# An antibody interface on arsenate reductase, one replacement after another

The surface this antibody Fv covers on arsenate reductase from Ignatzschineria takes in a loop and helix near the N-terminus, neighboring charged loops, and a proline-rich stretch near the C-terminus. All structures and binding effects described here are computed, and none has been measured.

Target sequence: MWQIIYNGDCSKSRAAREYLDEKKIEYQVINYLDESLSAEMIRSLLAKLGLGIDGIIRMKEAPFQEISQEWFTWNDDQKIAFVVENPIVIERPIVVYREDAVIARPDPSPIDHLLAKAWK

Starting antibody: VH: QVQLVQSGAEVKKPGSSVKVSCKASGGDFTKGDIHWVRQAPGQGLEYLGYIDTGDGDTNYNEKFKGRVTITADKSTSTAYMELSSLRSEDTAVYYCARNKDYYHFGTDLYWGQGTMVTVSS VL: DVVMTQSPLSLPVTLGQPASISCRSSQSLLRYYNGQYLYWFQQRPGQSPRRLIYKVSNRASGVPDRFSGSGSGTDFTLKISRVEAEDVGVYYCMQALDYLWTFGQGTKLEIK

The predicted pose of the binder on its target:
């Protein structure tokens, strides 16, 4: 099952969804700002992306700016807890297929990496 | 068909600010980004940053961080670029540009006509 | 910051002859599988820039096949197999890593 971590106001999120639709792919939409991701789900996403927690953070967001100095003193569990409480700081969109994920920025073409795996 | 119309030329003193407008017509204003690029007389192109017209997401060239602010007003389909603490080196033509293709990343662009900003004492 | 360096900065060419422009980035542009966000633009005198090549080697719509792009990592090349009078202008490479563009200095192509 394909999934997209999605913000409907974000043009990149909408572009990624339209790209999946054009490819005739059925996917689940996860509105992560409406229904917060759990710590377990965030750890799963990081593993699928092959990234540490810093790799999905939108440092420009106000909640992050308010604690930016403290962030560098935190361990991963503390960082993940912050992200659970402040989901706006998560980079989007994220497209997930099985054990792999990509951040579909600056355009949807990273999704092709997942498509290549789906053909096998 | 998208058309980008920019505000008129400006003459500014050092230390002041300028705010250039870029009004988009045609298409859906919320489908993409507005990019800002400048070109000093006889010089090359220099990127300032962009705004996502849907969610207001911005990123700025580090060279201009702290001096540049890019905003958008969905109700008027207009983006703005404000550059503060002006120096003579900021004298340039300022362009806005917009993706022709919504999701095939915006290297095929509609360009505004350019706005000349002259900074002199 | 990624710095893009073009050479040559001035390129006089005889009509009908080939031209080659080099672009080097200060760090590798390899990020996502299947893509490097390296672009070439042409700016004719008195005009806004136009896209020639996107993602290293793909010609934009309406660009003649005498234009080709190549390269990987830090070294990229734009080639014009046979220069025509309409090719006069300034050519820029650009990287779009993390959606923040950086342009090369430009290469002014002239007919000698």
């Amino acid at each position: 099952m394909w999934q997209i971590i999605y913000n409907g106001d974000c043009s990149k999120s909408r572009a990624a969804r339209e790209y999946l639709d054009e490819k005739k792919i059925e996917y689940q939409v996860i509105n992560y700002l409406d229904e917060s991701l759990s710590a377990e789900m965030i750890r799963s996403l990081l593993a699928k992306l092959g990234l540490g927690i810093d790799g999905i953070i939108r440092m420009k967001e106000a909640p992050f700016q308010e604690i930016s100095q403290e962030w560098f003193t935190w361990n991963d569990d503390q960082k993940i807890a912050f992200v659970v409480e402040n989901p706006i700081v998560i980079e989007r969109p994220i497209v997930v297929y099985r054990e792999d994920a990509v951040i579909a920025r600056p355009d949807p073409s990273p999704i092709d990496h997942l498509l290549a795996k789906a053909w096998k | 068909q998208v058309q980008l119309v920019q505000s008129g030329a400006e003459v500014k003193k050092p230390g002041s600010s300028v705010k250039v407008s870029c009004k988009a017509s045609g298409g859906d204003f919320t489908k993409g980004d507005i990019h800002w690029v400048r070109q000093a007389p006889g010089q090359g192109l220099e990127y300032l940053g962009y705004i996502d017209t849907g969610d207001g997401d911005t990123n700025y060239n580090e060279k201009f961080k702290g001096r540049v602010t890019i905003t958008a007003d969905k109700s008027t389909s207009t983006a703005y670029m404000e550059l503060s603490s002006l120096r003579s080196e900021d004298t340039a033509v300022y362009y806005c540009a917009r993706n022709k293709d919504y999701y095939h990343f915006g290297t095929d662009l509609y360009w505004g006509q350019g706005t000349m900003v002259t900074v002199s004492s | 910051d990624v710095v893009m360096t073009q050479s040559p900065l001035s390129l006089p060419v005889t009509l009908g002859q080939p031209a080659s422009i080099s672009c080097r980035s200060s760090q590798s542009l390899l990020r996502y599988y299947n893509g490097q966000y390296l672009y070439w633009f042409q700016q004719r005198p008195g005009q806004s820039p136009r896209r020639l090549i996107y993602k290293v080697s793909n010609r934009a719509s309406g660009v003649p096949d005498r234009f080709s792009g190549s390269g990987s990592g830090t070294d990229f090349t734009l080639k014009i197999s046979r220069v025509e009078a309409e090719d006069v202008g300034v050519y820029y490479c650009m990287q779009a890593l993390d959606y923040l563009w950086t342009f090369g200095q430009g290469t002014k192509l002239e007919i000698k």

Binder residues carry H: for the heavy chain or L: for the light chain, and residues without a prefix belong to the target. Numbering runs sequentially along each chain and follows no antibody scheme. Each candidate is made from, and compared with, the current lead, meaning the best design so far.

## The heavy-chain loops around Ser11 and Lys12

The first candidate, H:Tyr102→Asp in CDR-H3, is predicted to be neutral. The tyrosine hydrogen-bonds to the Ser11 backbone and rests against Ala15, whereas the shorter aspartate only grazes Pro108. H:Asp52 also stops packing against Ser11. New packing between H:Tyr103 and Glu22 may offset these losses, and the starting design remains the current lead.

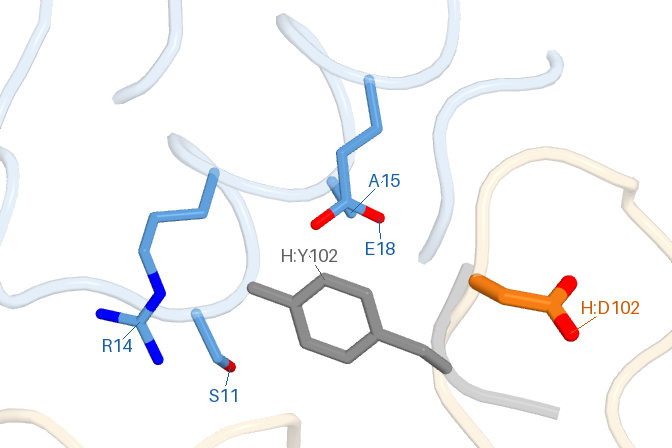
H:Tyr102→Asp, with the old side chain in gray, the new one in orange, and target residues Ser11, Arg14, Ala15 and Glu18 in blue. Here and below, any dashes link polar atoms that lie close in one sampled model; the description keeps to bonds found in a majority of the models.

With H:Gly32→Ser and H:Asp33→Val in CDR-H1, predicted binding is essentially unchanged, and neither is kept. The salt bridge from H:Asp33 to Lys12 disappears, and neither new residue holds a steady target contact. Nearby bonds are redistributed: H:Gly54 takes over from H:Thr30 at Arg14, and H:Asp55 gains hydrogen bonds to Ser11 as H:Asp52 loses part of its hold there. The lost bridge seems dispensable in this setting, perhaps because H:Asp52 still pairs with Lys12.

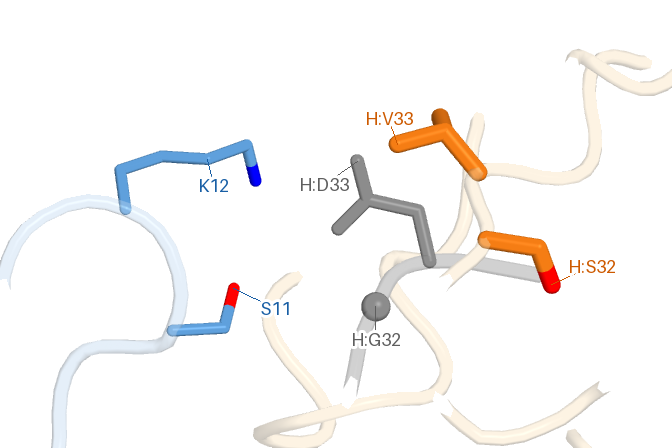
H:Gly32→Ser and H:Asp33→Val, shown with target Ser11 and Lys12.

Combining H:Asp33→Gly with H:Asp55→Gly in CDR-H2 is computed to be strongly unfavorable. In the current lead, H:Asp55 makes a backbone-to-backbone hydrogen bond with Asp9, lies against Asp9 and Cys10, and forms a salt bridge with Arg92. The glycines remove the carboxylates facing Lys12 and Arg92 and may loosen both loops. No reliable complex emerges, so the cost cannot be divided between them.

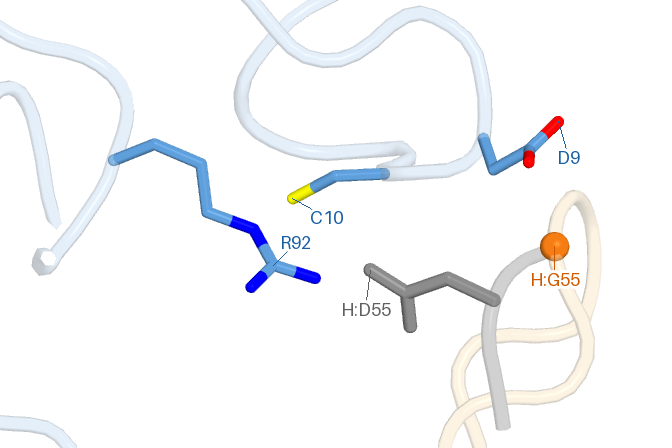
H:Asp55→Gly, shown with target Asp9, Cys10 and Arg92.

For H:Asp55→Leu alone, predicted affinity falls steeply. Leucine branches at the same carbon as aspartate but is bulkier and has no charge to offer Arg92. Its bound arrangement is uncertain, so the lost ion pair is an inferred cause, though the penalty clearly belongs to this position.

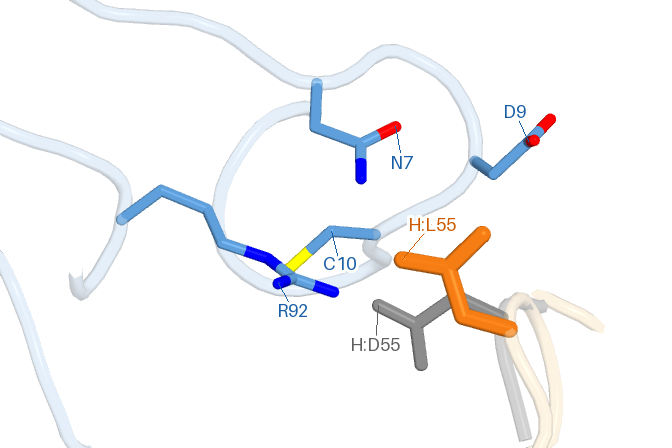
H:Asp55→Leu laid onto the earlier design's pose, with target Asn7, Asp9, Cys10 and Arg92.

In the same loop, H:Asp52→His is predicted to be highly deleterious. The aspartate hydrogen-bonds to both the side chain and backbone of Ser11 while pairing with Lys12. A larger, mostly uncharged imidazole probably cannot reproduce that compact network, although this candidate cannot be placed reliably enough to tell.

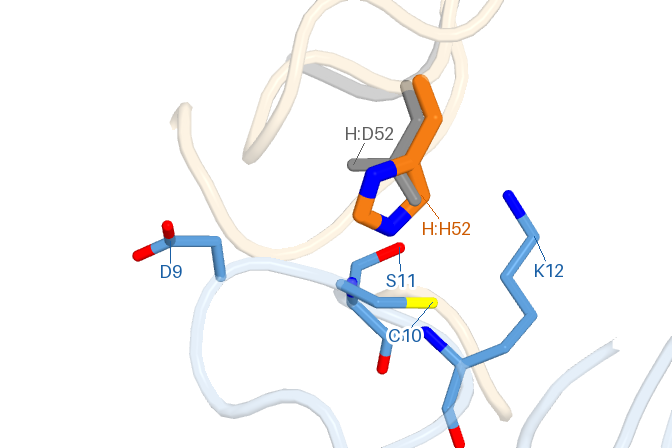
H:Asp52→His laid onto the earlier design's pose, with target Asp9, Cys10, Ser11 and Lys12.

When H:Asp55→Ile comes with L:Ala96→Thr in CDR-L3, predicted binding is greatly reduced. L:Ala96 only brushes Pro106 beforehand, and the new contacts are unresolved. Given the leucine result, the likelier cause is another hydrocarbon replacing the partner of Arg92, but the threonine may contribute.

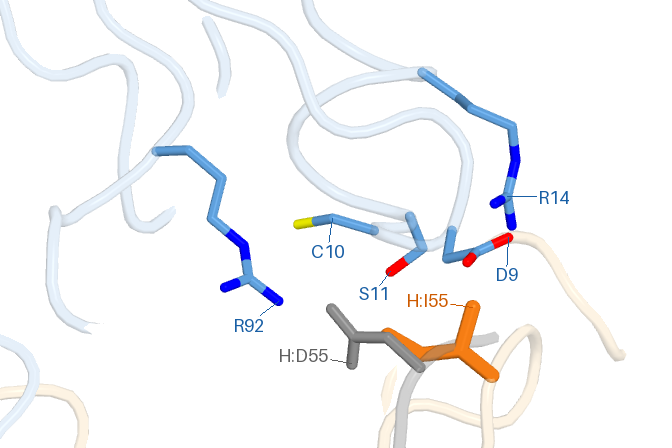
H:Asp55→Ile, shown with target Asp9, Cys10, Ser11, Arg14 and Arg92.

The pair H:Gly32→Thr and H:Asp55→Lys is computed to be very unfavorable. Lysine puts a positive charge where the current lead faces Arg92, so repulsion is plausible. Threonine adds a branched side chain where glycine just reaches Ser11. With both changed and no dependable geometry, their effects cannot be separated.

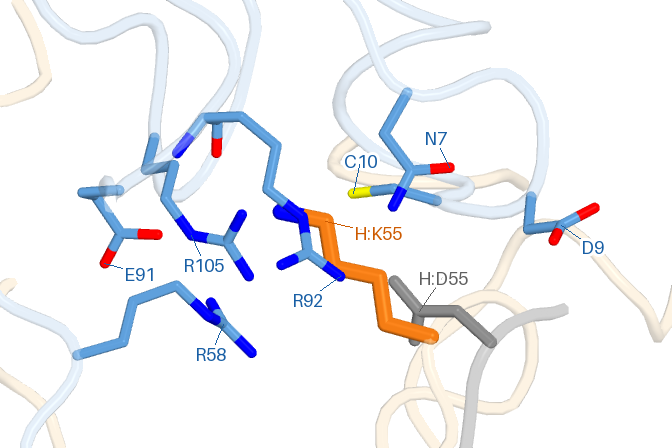
H:Asp55→Lys laid onto the earlier design's pose, with target residues including Asp9, Cys10, Arg58 and Arg92.

## CDR-H3 and its neighbors, from Arg14 to Asp107

H:Gly32→His together with H:Asn99→Asp in CDR-H3 is predicted to be beneficial, and both enter the current lead. Neither new side chain touches the target steadily. The gains appear elsewhere, as H:Tyr102 hydrogen-bonds to the Ala15 backbone and H:Tyr103 settles against Glu22. The replacements may adjust loop shape, or the added negative charge may suit the basic residues in this site, but neither can be credited alone.

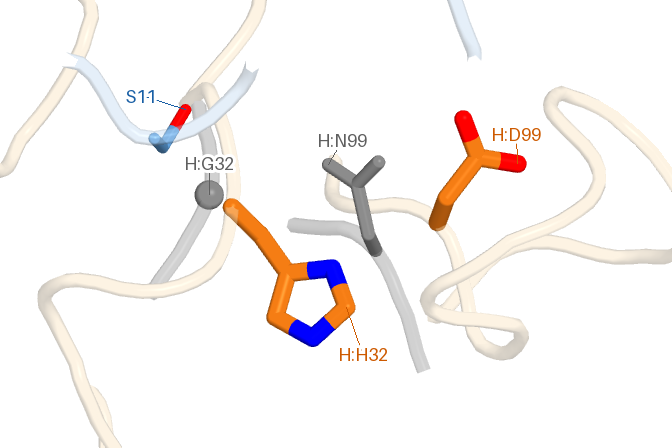
H:Gly32→His and H:Asn99→Asp, shown with target Ser11.

With H:Phe105→Tyr, also in CDR-H3, predicted affinity rises, and the tyrosine is carried forward. Phenylalanine lies against Pro106 and Asp107 and hydrogen-bonds to Asp107 through its backbone. Tyrosine keeps only the Asp107 packing, and H:Tyr103 loses its contact with Glu22. A hydroxyl may suit these polar surroundings, but the contacts do not explain the gain.

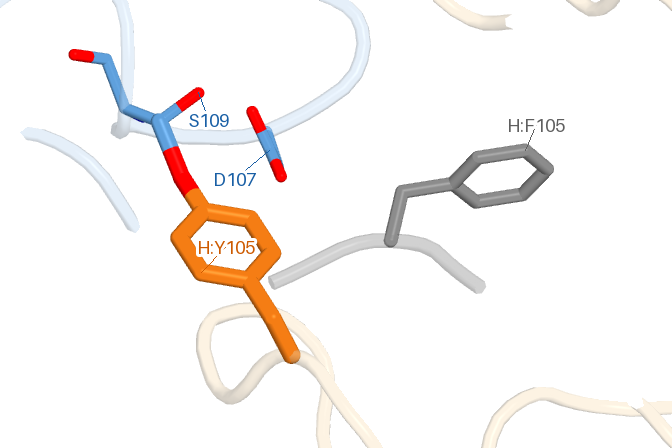
H:Phe105→Tyr with the old binder laid onto the new pose, alongside target Asp107 and Ser109.

H:Gly54→Asp in CDR-H2 is predicted to be strongly deleterious. Where glycine only skims Asp9 and Arg14, aspartate packs against Ser11 and forms a salt bridge with Arg14, while H:Tyr103 gains a hydrogen bond to Glu18. However, backbone-mediated bonds are lost between H:Thr30 and Arg14, H:Asp52 and Ser11, and H:Asp55 and Asp9. The added side chain appears to disturb a close fit that is worth more than the new ion pair.

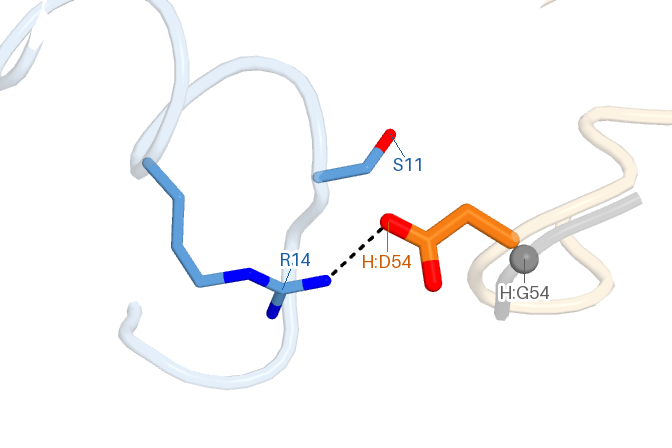
H:Gly54→Asp with the old binder laid onto the new pose, alongside target Ser11 and Arg14.

## The charged loops and their rim

For H:Asp55→Arg with H:Tyr102→Ile, predicted binding is sharply reduced. In the current lead, H:Tyr102 rests on Ala15 and hydrogen-bonds to Glu18, a bond the isoleucine side chain cannot make. The arginine, meanwhile, brings a like charge toward Arg92. Either could matter, and the modelled complex is too uncertain to say.

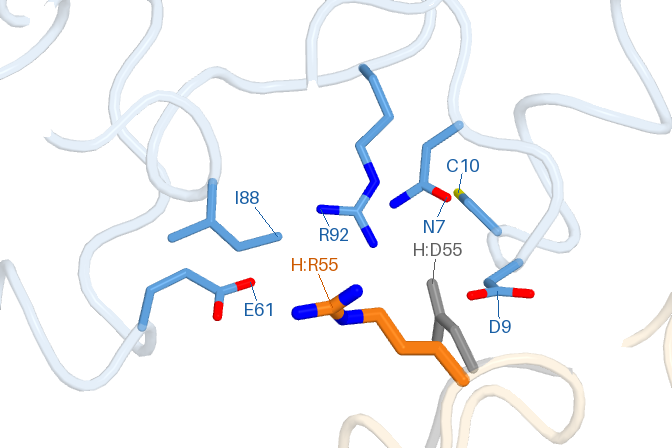
H:Asp55→Arg, shown with target residues including Asp9, Cys10, Glu61 and Arg92.

Placing H:Thr30→Trp and H:Asp33→Tyr in CDR-H1 is computed to be highly unfavorable. The original residues supply a backbone hydrogen bond to Arg14 and a salt bridge to Lys12, and their successors have no well-defined placement. Since an earlier candidate tolerates valine in place of H:Asp33, crowding by one or both rings seems a better explanation than charge loss alone.

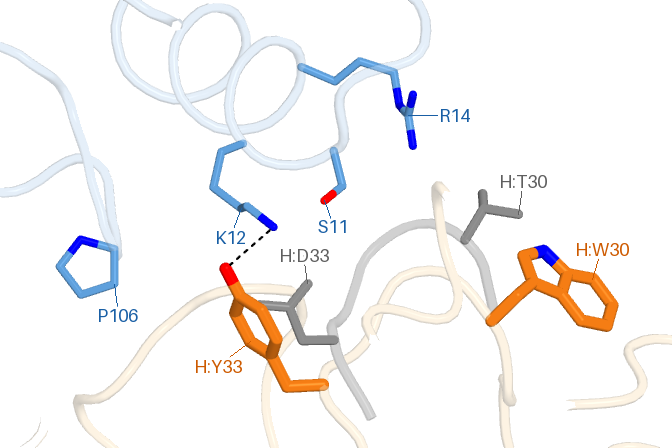
H:Thr30→Trp and H:Asp33→Tyr, shown with target Ser11, Lys12, Arg14 and Pro106.

The next candidate joins H:Asp57→Tyr in CDR-H2 with L:Tyr32→Thr in CDR-L1, and predicted affinity falls a long way. H:Asp57 forms salt bridges with Arg58, Lys60 and Arg105, despite sitting near the like-charged Glu61, while L:Tyr32 has only a glancing contact with His113. No trustworthy arrangement is found for the variant, but removing the acid from that basic cluster is the more likely cause.

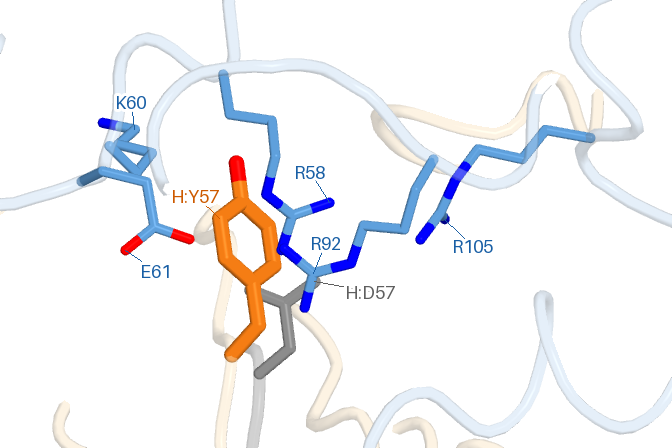
H:Asp57→Tyr, shown with target Arg58, Lys60, Glu61, Arg92 and Arg105.

In CDR-H3, H:Tyr102→Lys plus H:Tyr105→Arg is predicted to be severely deleterious. The tyrosines contact Glu18 and Asp107 respectively, so positive side chains might look complementary. Yet the site also presents Lys12, Arg58 and Arg105, and flexible cations lack the packing surface of aromatic rings. Repulsion and lost packing are both inferences, as the candidate has no convincing bound model.

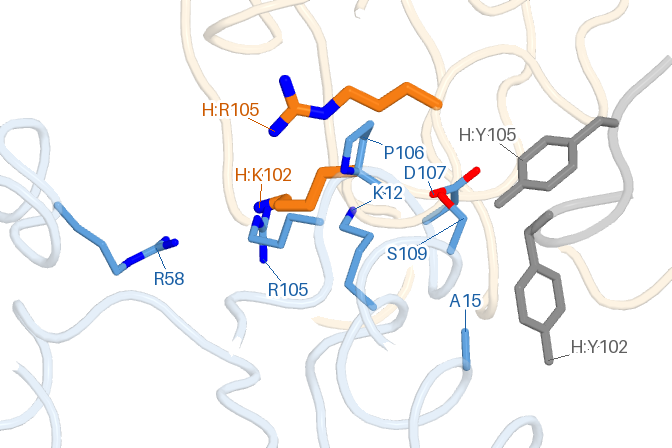
H:Tyr102→Lys and H:Tyr105→Arg laid onto the earlier design's pose, with target residues including Lys12, Ala15, Arg105 and Asp107.

With H:Asp55→Leu and L:Tyr99→Glu in CDR-L3, predicted binding is reduced. Leucine keeps the backbone bond to Asp9 and the packing against Asp9 and Cys10, but loses the Arg92 bridge. H:Asp57 picks up Arg92 and gives up Lys60, and H:Asp52 loses its bridge to Lys12. On the light chain, glutamate pairs with Arg105 and lies against it and Pro106, but trades tyrosine's hydrogen bond to Glu91 for a like-charge encounter. The drop is milder than for leucine alone, though the current lead has changed since then, so this does not establish a rescue by glutamate.

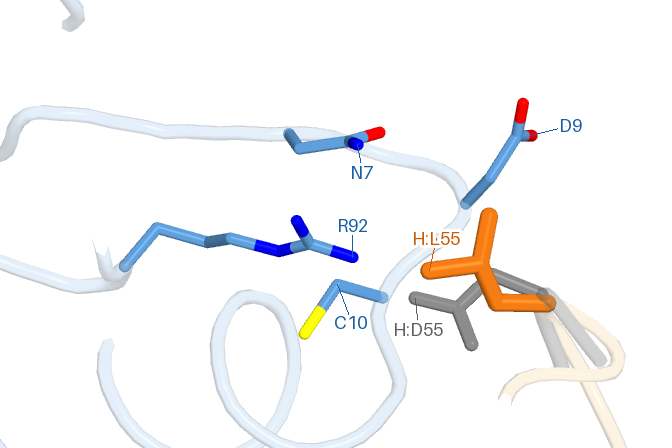
H:Asp55→Leu, shown with target Asn7, Asp9, Cys10 and Arg92.

## CDR-H3 and CDR-L3 beside Pro106

H:His104→Asp with H:Thr107→Glu, both in CDR-H3, is computed to be favorable and becomes the current lead. Neither original residue has a steady target contact; afterward, H:Asp104 just reaches Pro106 and Asp107, and H:Glu107 still has none. Elsewhere, H:Asn59 gains a hydrogen bond to Lys60, and H:Tyr103 bonds to Glu22 and the Tyr19 backbone. H:Tyr102 and H:Tyr105 give up packing against Ala15 and Asp107, respectively. A shifted loop or longer-range attraction to the basic patch could be responsible, with the credit belonging to the pair.

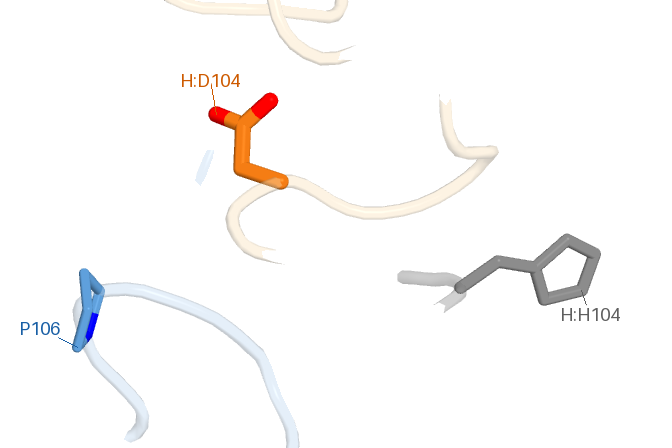
H:His104→Asp with the old binder laid onto the new pose, alongside target Pro106.

L:Tyr99→Gln leaves predicted binding about unchanged and is not carried forward. Like the tyrosine in the current lead, glutamine hydrogen-bonds to Arg105 and packs against Arg105 and Pro106. The bond to Glu91 is lost, as are the contacts between H:Asn59 and Lys60. A neutral polar side chain thus appears sufficient here.

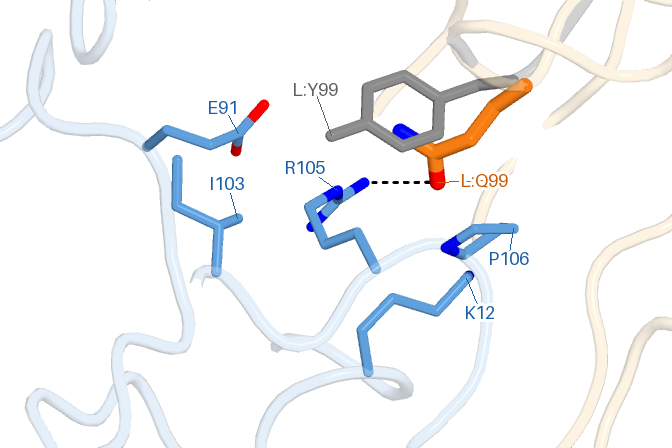
L:Tyr99→Gln, shown with target Lys12, Glu91, Ile103, Arg105 and Pro106.

## The interface as a whole

The best design overall carries H:Gly32→His, H:Asn99→Asp, H:His104→Asp, H:Phe105→Tyr and H:Thr107→Glu. Its predicted binding is greatly improved over the start, and its interface is modelled with confidence.

Final antibody: VH: QVQLVQSGAEVKKPGSSVKVSCKASGGDFTKHDIHWVRQAPGQGLEYLGYIDTGDGDTNYNEKFKGRVTITADKSTSTAYMELSSLRSEDTAVYYCARDKDYYDYGEDLYWGQGTMVTVSS VL: DVVMTQSPLSLPVTLGQPASISCRSSQSLLRYYNGQYLYWFQQRPGQSPRRLIYKVSNRASGVPDRFSGSGSGTDFTLKISRVEAEDVGVYYCMQALDYLWTFGQGTKLEIK

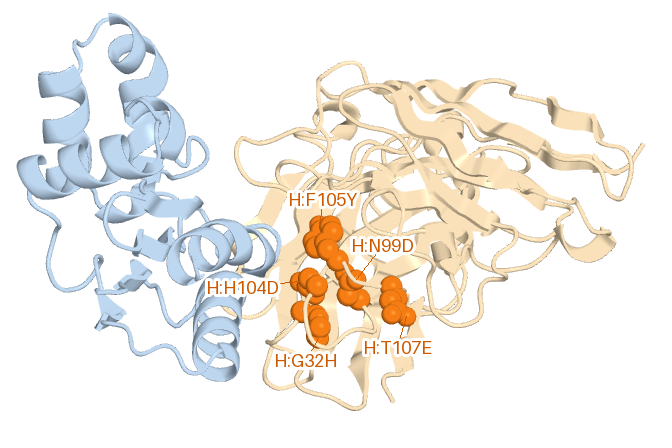
The final complex, with the target in pale blue, the binder in pale orange, and side chains that differ from the start as orange spheres.

The predictions favor an acidic, closely fitting CDR-H2: H:Asp52 at Ser11 and Lys12, H:Asp55 at Asp9, Cys10 and Arg92, and H:Asp57 among Arg58, Lys60 and Arg105. Single replacements support the first two, while the case for H:Asp57 rests on its contacts and a paired change. Glycine is preferred to aspartate at H:54, so extra acid has to fit the local geometry.

Around that core, the favored model uses tyrosines for packing and hydrogen bonding. H:Tyr102 and H:Tyr103 meet the helix bearing Glu18 and Glu22, while H:Tyr105, L:Tyr33 and L:Tyr37 cover the stretch from Val102 to His113, where L:Lys55 pairs with Asp107. Of these, only H:Tyr105 is shown by a single replacement to outperform an alternative. There is some latitude at H:33, H:102 and L:99, and acids at CDR-H3 positions with little direct contact feature in both favorable pairs.

The predictions argue against hydrophobic or positive residues at H:55, histidine at H:52, large rings at H:30 and H:33 together, and paired cations at H:102 and H:105. They also favor preserving the backbone hydrogen bonds around Asp9, Ser11 and Arg14 over gaining a salt bridge at their expense.